# Substitutions in a minibinder against a bacterial DUF2845 domain-containing protein

Target sequence: MLVLCLVAGSAMAGGSARFGNKLVSTGDAAGKVTQVAGRPDRVIQLETDFSGNIGERWEYYKAQKTIHIIFRDGKVTEVNELYN

Starting minibinder: SEAMKEALKDMLLDEFVRMAEAAIANPGQAGEKSAQAQELLRTVMREREIAMSVLNDMQLMGEQMLAEQKDPRIQRMLRDFLASVKKYKAELA

Modelled complex:
């Protein structure tokens, strides 16, 4: 019980978003995201004053929600769904 | 209507993903609080074509989740879920 909760918590630093019958999950590379979700409706560059470009947020506008896929170092690090 | 049936399928699949994500994040609490998902499933199961389409999609997503999980307890949970999906598909066929 407790061991499984700790392991799951550590291994599950993010979530998944559904596109049709497929999922985009943390750890996915941009190529897979494009194959599963298609081209994003908008791409936001993530920058800091010190490091320059540190990643991207891909935004998908759906009828009832917006899906944000955050990339760092070429991999998905975060998935958010914002419902209308 | 066909539009309503597609909306119900989307709701059920979104609920399934949410339940699976919660179970993966906190396996000790897996399987609770899903009366809404069961009711949606019963509603969808009244029509064979929609029910089969939902079950095929749940199988595909469950297999993707299983392939990405390394925790043996979560893997077993997903395998048990997939076995149930296979059983329901056989009953509809």
């Amino acid at each position: 019980m407790l061991v499984l909760c700790l392991v799951a918590g550590s291994a599950m630093a993010g979530g998944s978003a559904r596109f049709g019958n497929k999922l985009v999950s943390t750890g996915d590379a941009a190529g897979k995201v494009t194959q599963v979700a298609g081209r994003p409706d908008r791409v936001i560059q993530l920058e800091t004053d010190f490091s320059g470009n540190i990643g991207e947020r891909w935004e998908y506008y759906k009828a009832q929600k917006t899906i944000h896929i955050i990339f760092r170092d070429g991999k998905v690090t975060e998935v958010n769904e914002l419902y209308n | 209507s066909e539009a309503m049936k597609e909306a119900l399928k989307d709701m059920l699949l979104d609920e399934f993903v949410r339940m699976a994500e919660a179970a993966i994040a906190n396996p000790g609490q897996a399987g609770e609080k899903s009366a809404q998902a069961q009711e949606l499933l019963r509603t969808v199961m009244r029509e064979r074509e929609i029910a089969m389409s939902v079950l095929n999609d749940m199988q595909l997503m469950g297999e993707q989740m299983l392939a990405e999980q390394k925790d043996p307890r979560i893997q077993r949970m997903l395998r048990d879920f997939l076995a149930s999906v296979k059983k329901y598909k056989a009953e509809l066929a």

Every outcome here is computed from a predicted structure, and nothing is measured.

## Glycine in place of Asp10

What does glycine do here in the binder's first helix?

Result: The modelled interface deteriorates sharply. Aspartate forms a salt bridge with target Arg18, and the glycine variant cannot be placed reliably. Lost charge and a more flexible helix may both contribute. The start remains the working design, the best so far and the basis for the next variant.

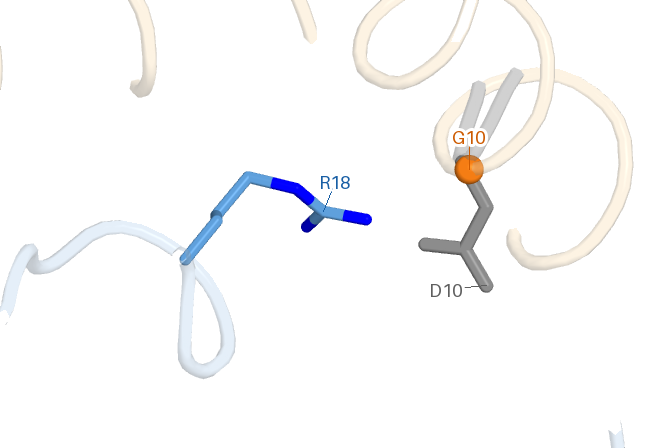
Glycine in place of Asp10, overlaid on the earlier pose near target Arg18, with the old residue gray, the new orange and the target blue. Here and below, any dashes link polar atoms that lie close in one sampled model; the text counts only contacts that most of the models share.

## Asparagine in place of Asp14

How does a neutral amide fare one turn along?

Result: The modelled interface is about as good. Salt bridges with target Arg18 and Lys65 give way to a hydrogen bond with that arginine, which may compensate. The binder shifts, and its Val17 leaves target Arg18. Asp14 stays.

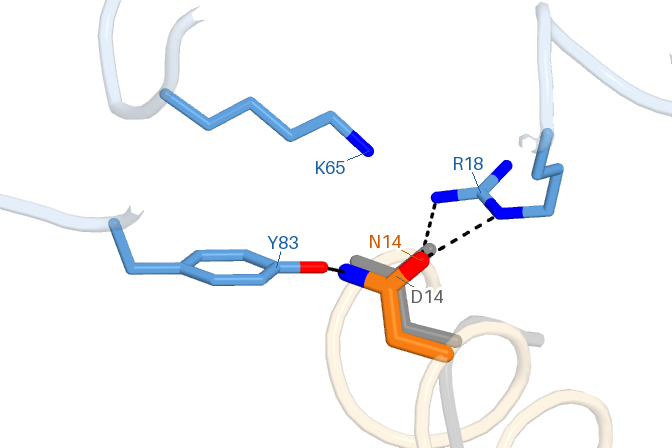
Asparagine in place of Asp14, with target Arg18, Lys65 and Tyr83.

## Proline in place of Asp71

What follows from putting proline in a binder loop?

Result: The modelled interaction is essentially unchanged. Neither residue touches the target steadily. The binder shifts, gaining contact with target Lys22 but losing packing on target Arg18 and hydrogen bonds to target Asn21 and Ser25. Asp71 stays.

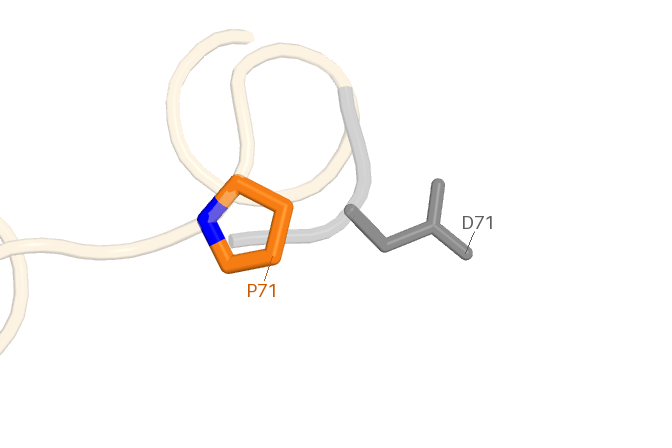
Proline in place of Asp71, with the old binder overlaid on the new pose.

## Phenylalanine in place of Met65

How does an aromatic ring fare in the binder's third helix?

Result: The modelled interface improves greatly. Both side chains rest against target Leu23, but the rigid ring probably covers it better. The binder also shifts: its Gln64 gains a hydrogen bond to the backbone of target Asn21, and its Glu68 escapes the like charge of target Asp28. Phe65 joins the working design.

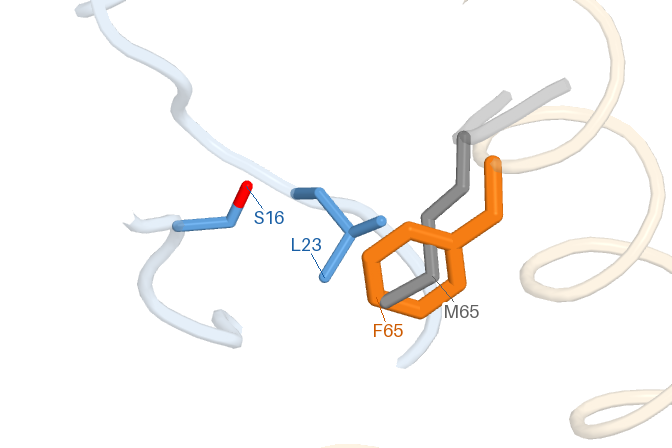
Phenylalanine in place of Met65, with target Ser16 and Leu23.

## Tryptophan in place of Asp10

What does a large ring do at this first-helix position?

Result: The modelled interaction gets much weaker. Asp10 holds target Arg18 through a salt bridge and a hydrogen bond from its own backbone, whereas tryptophan yields no dependable arrangement. With glycine also faring badly, the missing carboxylate is the likely common cause. Asp10 stays.

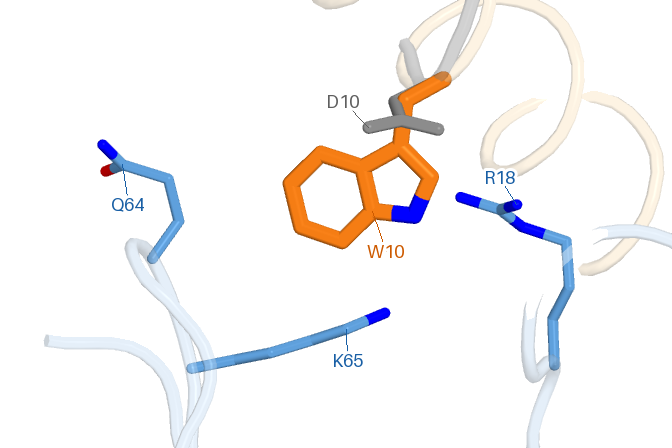
Tryptophan in place of Asp10, overlaid on the earlier pose near target Arg18, Gln64 and Lys65.

## Asparagine in place of Glu21

What happens with a shorter, neutral side chain late in the first helix?

Result: The modelled interface improves. Asparagine keeps glutamate's hydrogen bond to the backbone of target Ser16 but drops the one to its side chain. Binder Phe65 now reaches that serine, perhaps explaining the gain, although binder Gln64 loses its bond to target Asn21. The working design takes the substitution.

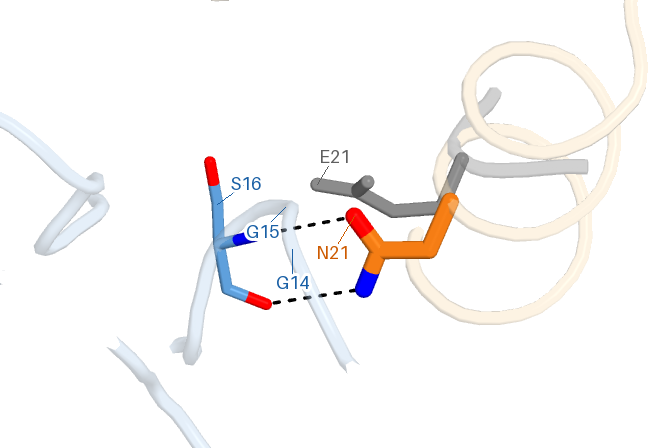
Asparagine in place of Glu21, with target Gly14, Gly15 and Ser16.

## Aspartate in place of Gln64

How does a negative charge fare here in the third helix?

Result: The modelled interface deteriorates severely. Glutamine lies against target Leu23, while aspartate forms a salt bridge with target Lys22 in a different pose. The new charge pair apparently cannot repay the loss of the earlier fit. Gln64 stays.

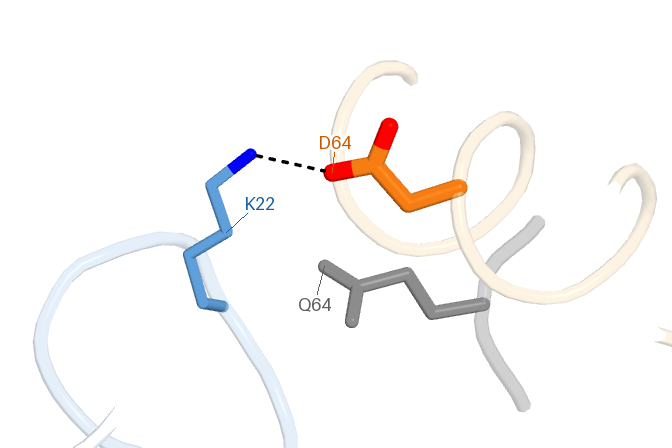
Aspartate in place of Gln64 near target Lys22, with the old binder overlaid on the new pose.

## Leucine in place of Met61

What does a branched hydrophobic side chain do in the third helix?

Result: The modelled interaction gets stronger. Leucine keeps methionine's contacts with target Arg18, Asn21 and Leu23 and adds target Lys22, suggesting a snugger fit. Binder Gln64 also reaches that lysine and regains its bond to the backbone of target Asn21. Leu61 is carried forward.

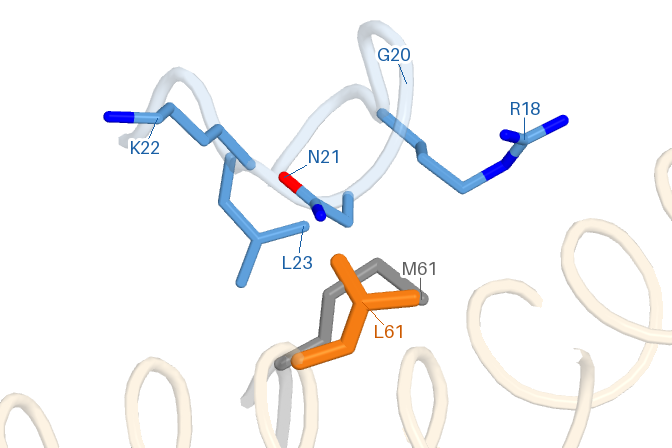
Leucine in place of Met61, with target Arg18 and Gly20 through Leu23.

## Asparagine in place of Leu61

What if this side chain is similar in size but polar?

Result: The modelled interface deteriorates. Asparagine hydrogen-bonds to the backbone of target Asn21, but of leucine's packing partners only target Leu23 remains. Binder Asp57 also loses its hydrogen bond to target Asn21. Broad nonpolar contact seems worth more than the new bond, and Leu61 stays.

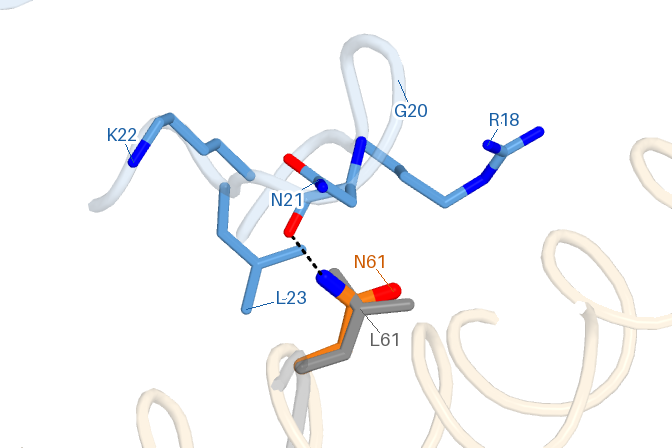
Asparagine in place of Leu61, with target Arg18 and Gly20 through Leu23.

## Tryptophan in place of Phe65

How does a larger ring compare on the third helix?

Result: The modelled interaction holds level. Tryptophan covers target Ser16 and Leu23, as phenylalanine does, and adds a hydrogen bond to the serine. Binder Asp57 loses its bond to target Asn21, possibly offsetting this. Phe65 stays.

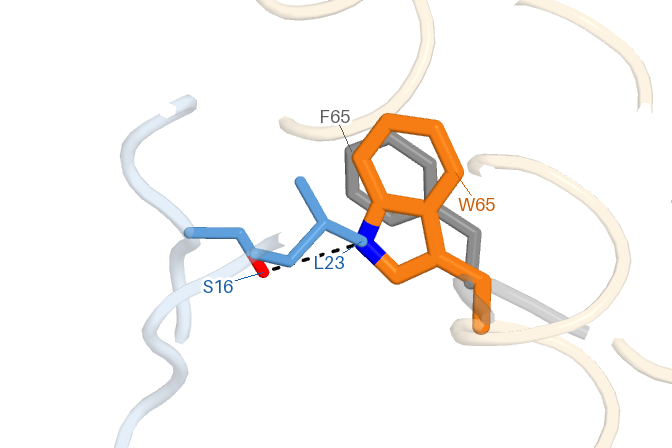
Tryptophan in place of Phe65, with target Ser16 and Leu23.

## Tryptophan in place of binder Arg18

What happens when the binder's own Arg18, in the first helix, becomes aromatic?

Result: The modelled interface fares about the same. Arginine hydrogen-bonds to target Tyr83, while tryptophan makes no lasting target contact. The backbone of binder Asp10 gains a bond to target Arg18. The substitution is not kept.

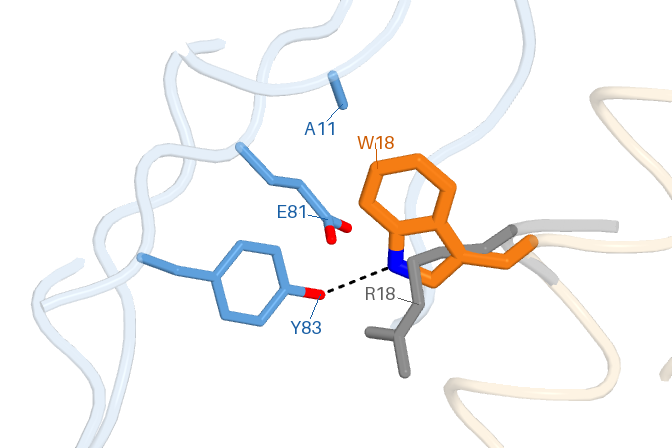
Tryptophan in place of binder Arg18, with target Ala11, Glu81 and Tyr83.

## Alanine in place of binder Arg18

What if the same side chain shrinks to a methyl group?

Result: The modelled interaction shows no clear change. The hydrogen bond to target Tyr83 disappears and nothing replaces it, so it probably contributes little. The working design keeps arginine.

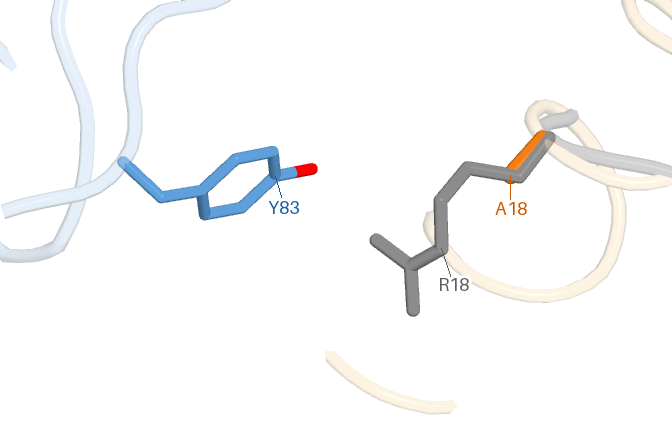
Alanine in place of binder Arg18, with target Tyr83.

## Aspartate in place of Leu61

How does an acid fare at this third-helix position?

Result: The modelled interaction gets far weaker. Leucine nestles against target Arg18 and Asn21 through Leu23, but with aspartate the binder's placement becomes uncertain. Burying a charge is probably costly, even near basic residues. Leu61 stays.

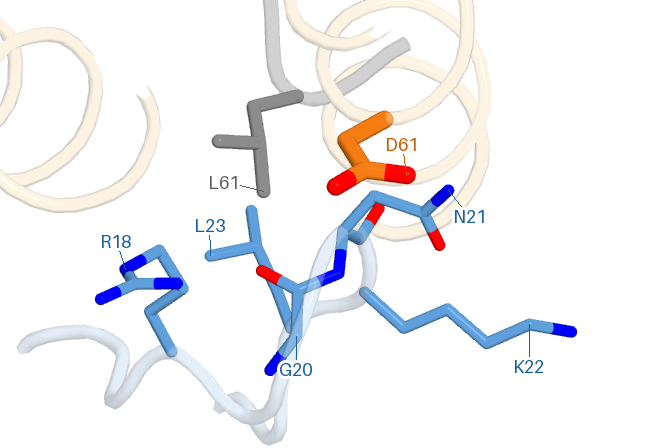
Aspartate in place of Leu61, overlaid on the earlier pose near target Arg18 and Gly20 through Leu23.

## Arginine in place of Ala35

What does a positive charge do in the binder's second helix?

Result: The modelled interface neither improves nor deteriorates. Neither residue has a steady target partner, and a new backbone hydrogen bond from binder Asp10 to target Arg18 brings no evident benefit. Ala35 stays.

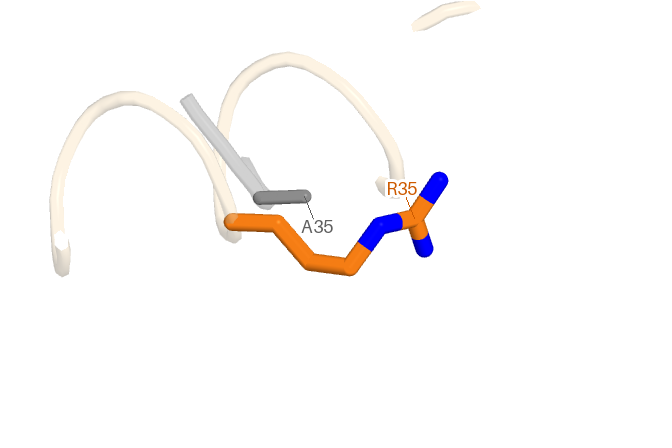
Arginine in place of Ala35, with no target residue close enough to draw.

## Phenylalanine in place of Leu12

How does extra hydrophobic bulk fare here in the first helix?

Result: The modelled interface deteriorates. Neither residue contacts the target consistently, and binder Asp10 even gains a backbone bond to target Arg18, so the contacts do not explain the decline. The pose shifts, perhaps through altered packing within the binder. Leu12 stays.

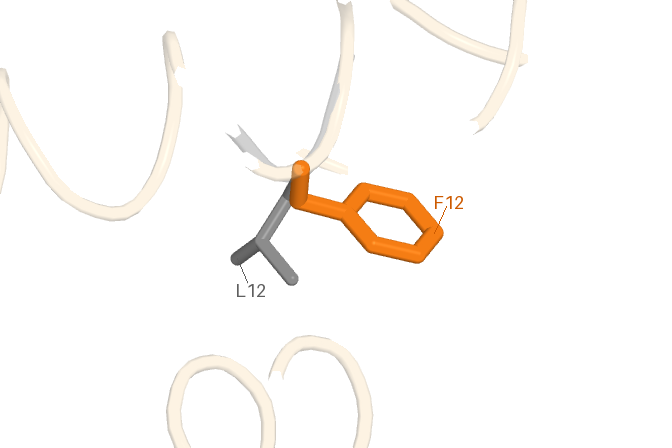
Phenylalanine in place of Leu12, with no target residue close enough to draw.

## Serine in place of Leu61

What does a small polar side chain do at this third-helix site?

Result: The modelled interface deteriorates greatly. Serine hydrogen-bonds to the backbone of target Asn21 but keeps none of leucine's packing, and binder Gln64 loses its hold on target Asn21 and Lys22. As with asparagine, a polar bond seems a poor trade for hydrophobic bulk. Leu61 stays.

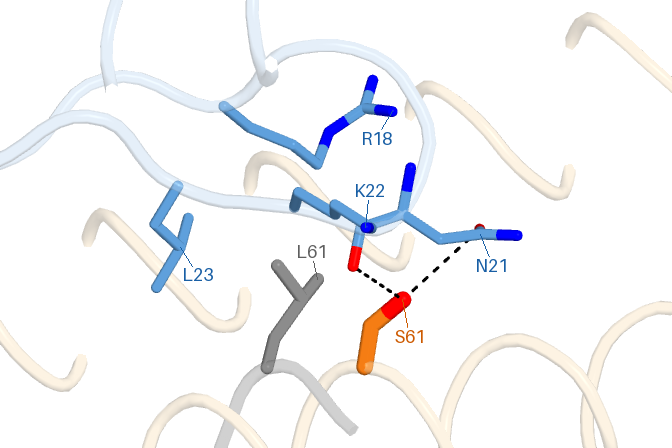
Serine in place of Leu61, with target Arg18, Asn21, Lys22 and Leu23.

## Valine in place of binder Arg18

How does a short, branched residue compare at this first-helix site?

Result: The modelled interaction is about as strong. Contact with target Val7 replaces the hydrogen bond to target Tyr83, again suggesting a tolerant position. The working design is unchanged.

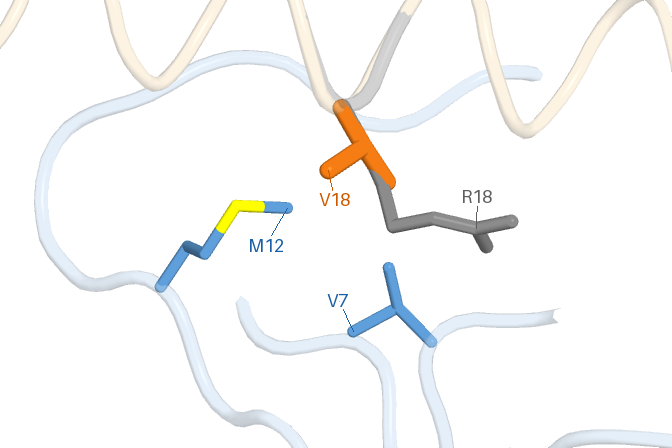
Valine in place of binder Arg18 near target Val7 and Met12, with the old binder overlaid on the new pose.

## Tyrosine in place of Asp14

What happens when this first-helix acid becomes a phenol?

Result: The modelled interaction gets much weaker. Aspartate pairs with target Arg18 and Lys65, while the tyrosine variant finds no convincing position. Because neutral asparagine is tolerated in the starting design, bulk is a likelier cause than lost charge alone. Asp14 stays.

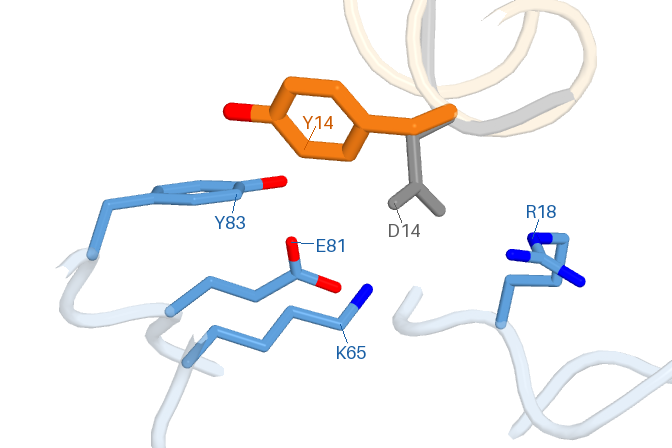
Tyrosine in place of Asp14, overlaid on the earlier pose near target Arg18, Lys65, Glu81 and Tyr83.

## Tryptophan in place of Leu13

What does a bigger hydrophobic residue do at the neighbouring position?

Result: The modelled interface deteriorates sharply. Leucine sits against target Arg18, and with tryptophan the complex is no longer predicted with confidence. The ring may crowd that arginine and disturb its salt bridges. Leu13 stays.

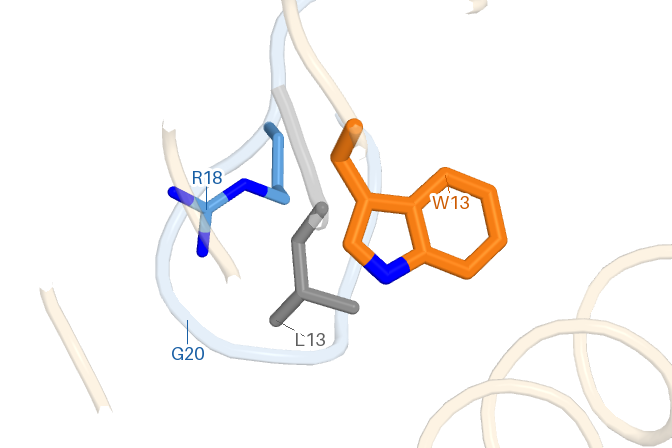
Tryptophan in place of Leu13, overlaid on the earlier pose near target Arg18 and Gly20.

## What this target wants from a binder

The best design overall has asparagine in place of Glu21, leucine in place of Met61 and phenylalanine in place of Met65. Its modelled interface is predicted with confidence and is far better than the starting one.

Final sequence: SEAMKEALKDMLLDEFVRMANAAIANPGQAGEKSAQAQELLRTVMREREIAMSVLNDMQLLGEQFLAEQKDPRIQRMLRDFLASVKKYKAELA

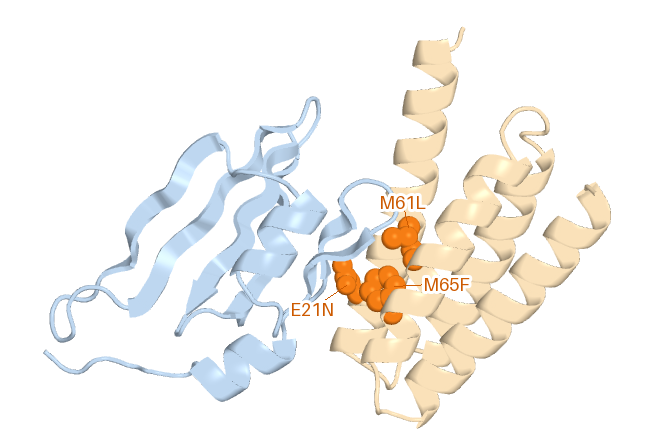
The final complex, with the target pale blue, the binder pale orange and the side chains that differ from the start as orange spheres.

On the binder's first helix, the predictions favor surrounding target Arg18 with Asp10 and Asp14 for salt bridges and Leu13 and Val17 for packing. Asp14 also pairs with target Lys65, though asparagine is tolerated there. At binder position 21, asparagine is preferred to glutamate beside the backbone of target Ser16.

On the third helix, they favor hydrophobic cover for target Leu23, with leucine at position 61 and phenylalanine or tryptophan at 65. Binder Gln64 hydrogen-bonds to the target backbone alongside them. Binder Asp57 and Leu60 meet target Asn21, and binder Glu68 meets target Ser25, but these positions, like Val17, are untested.

Binder positions 18, 35 and 71 accept the substitutions tried. The predictions argue against removing the acid at position 10, adding bulky rings at 12, 13 or 14, placing small polar or acidic residues at 61, or using aspartate at 64. Against this target, a new hydrogen bond or salt bridge does not appear to make up for lost packing around its Leu23.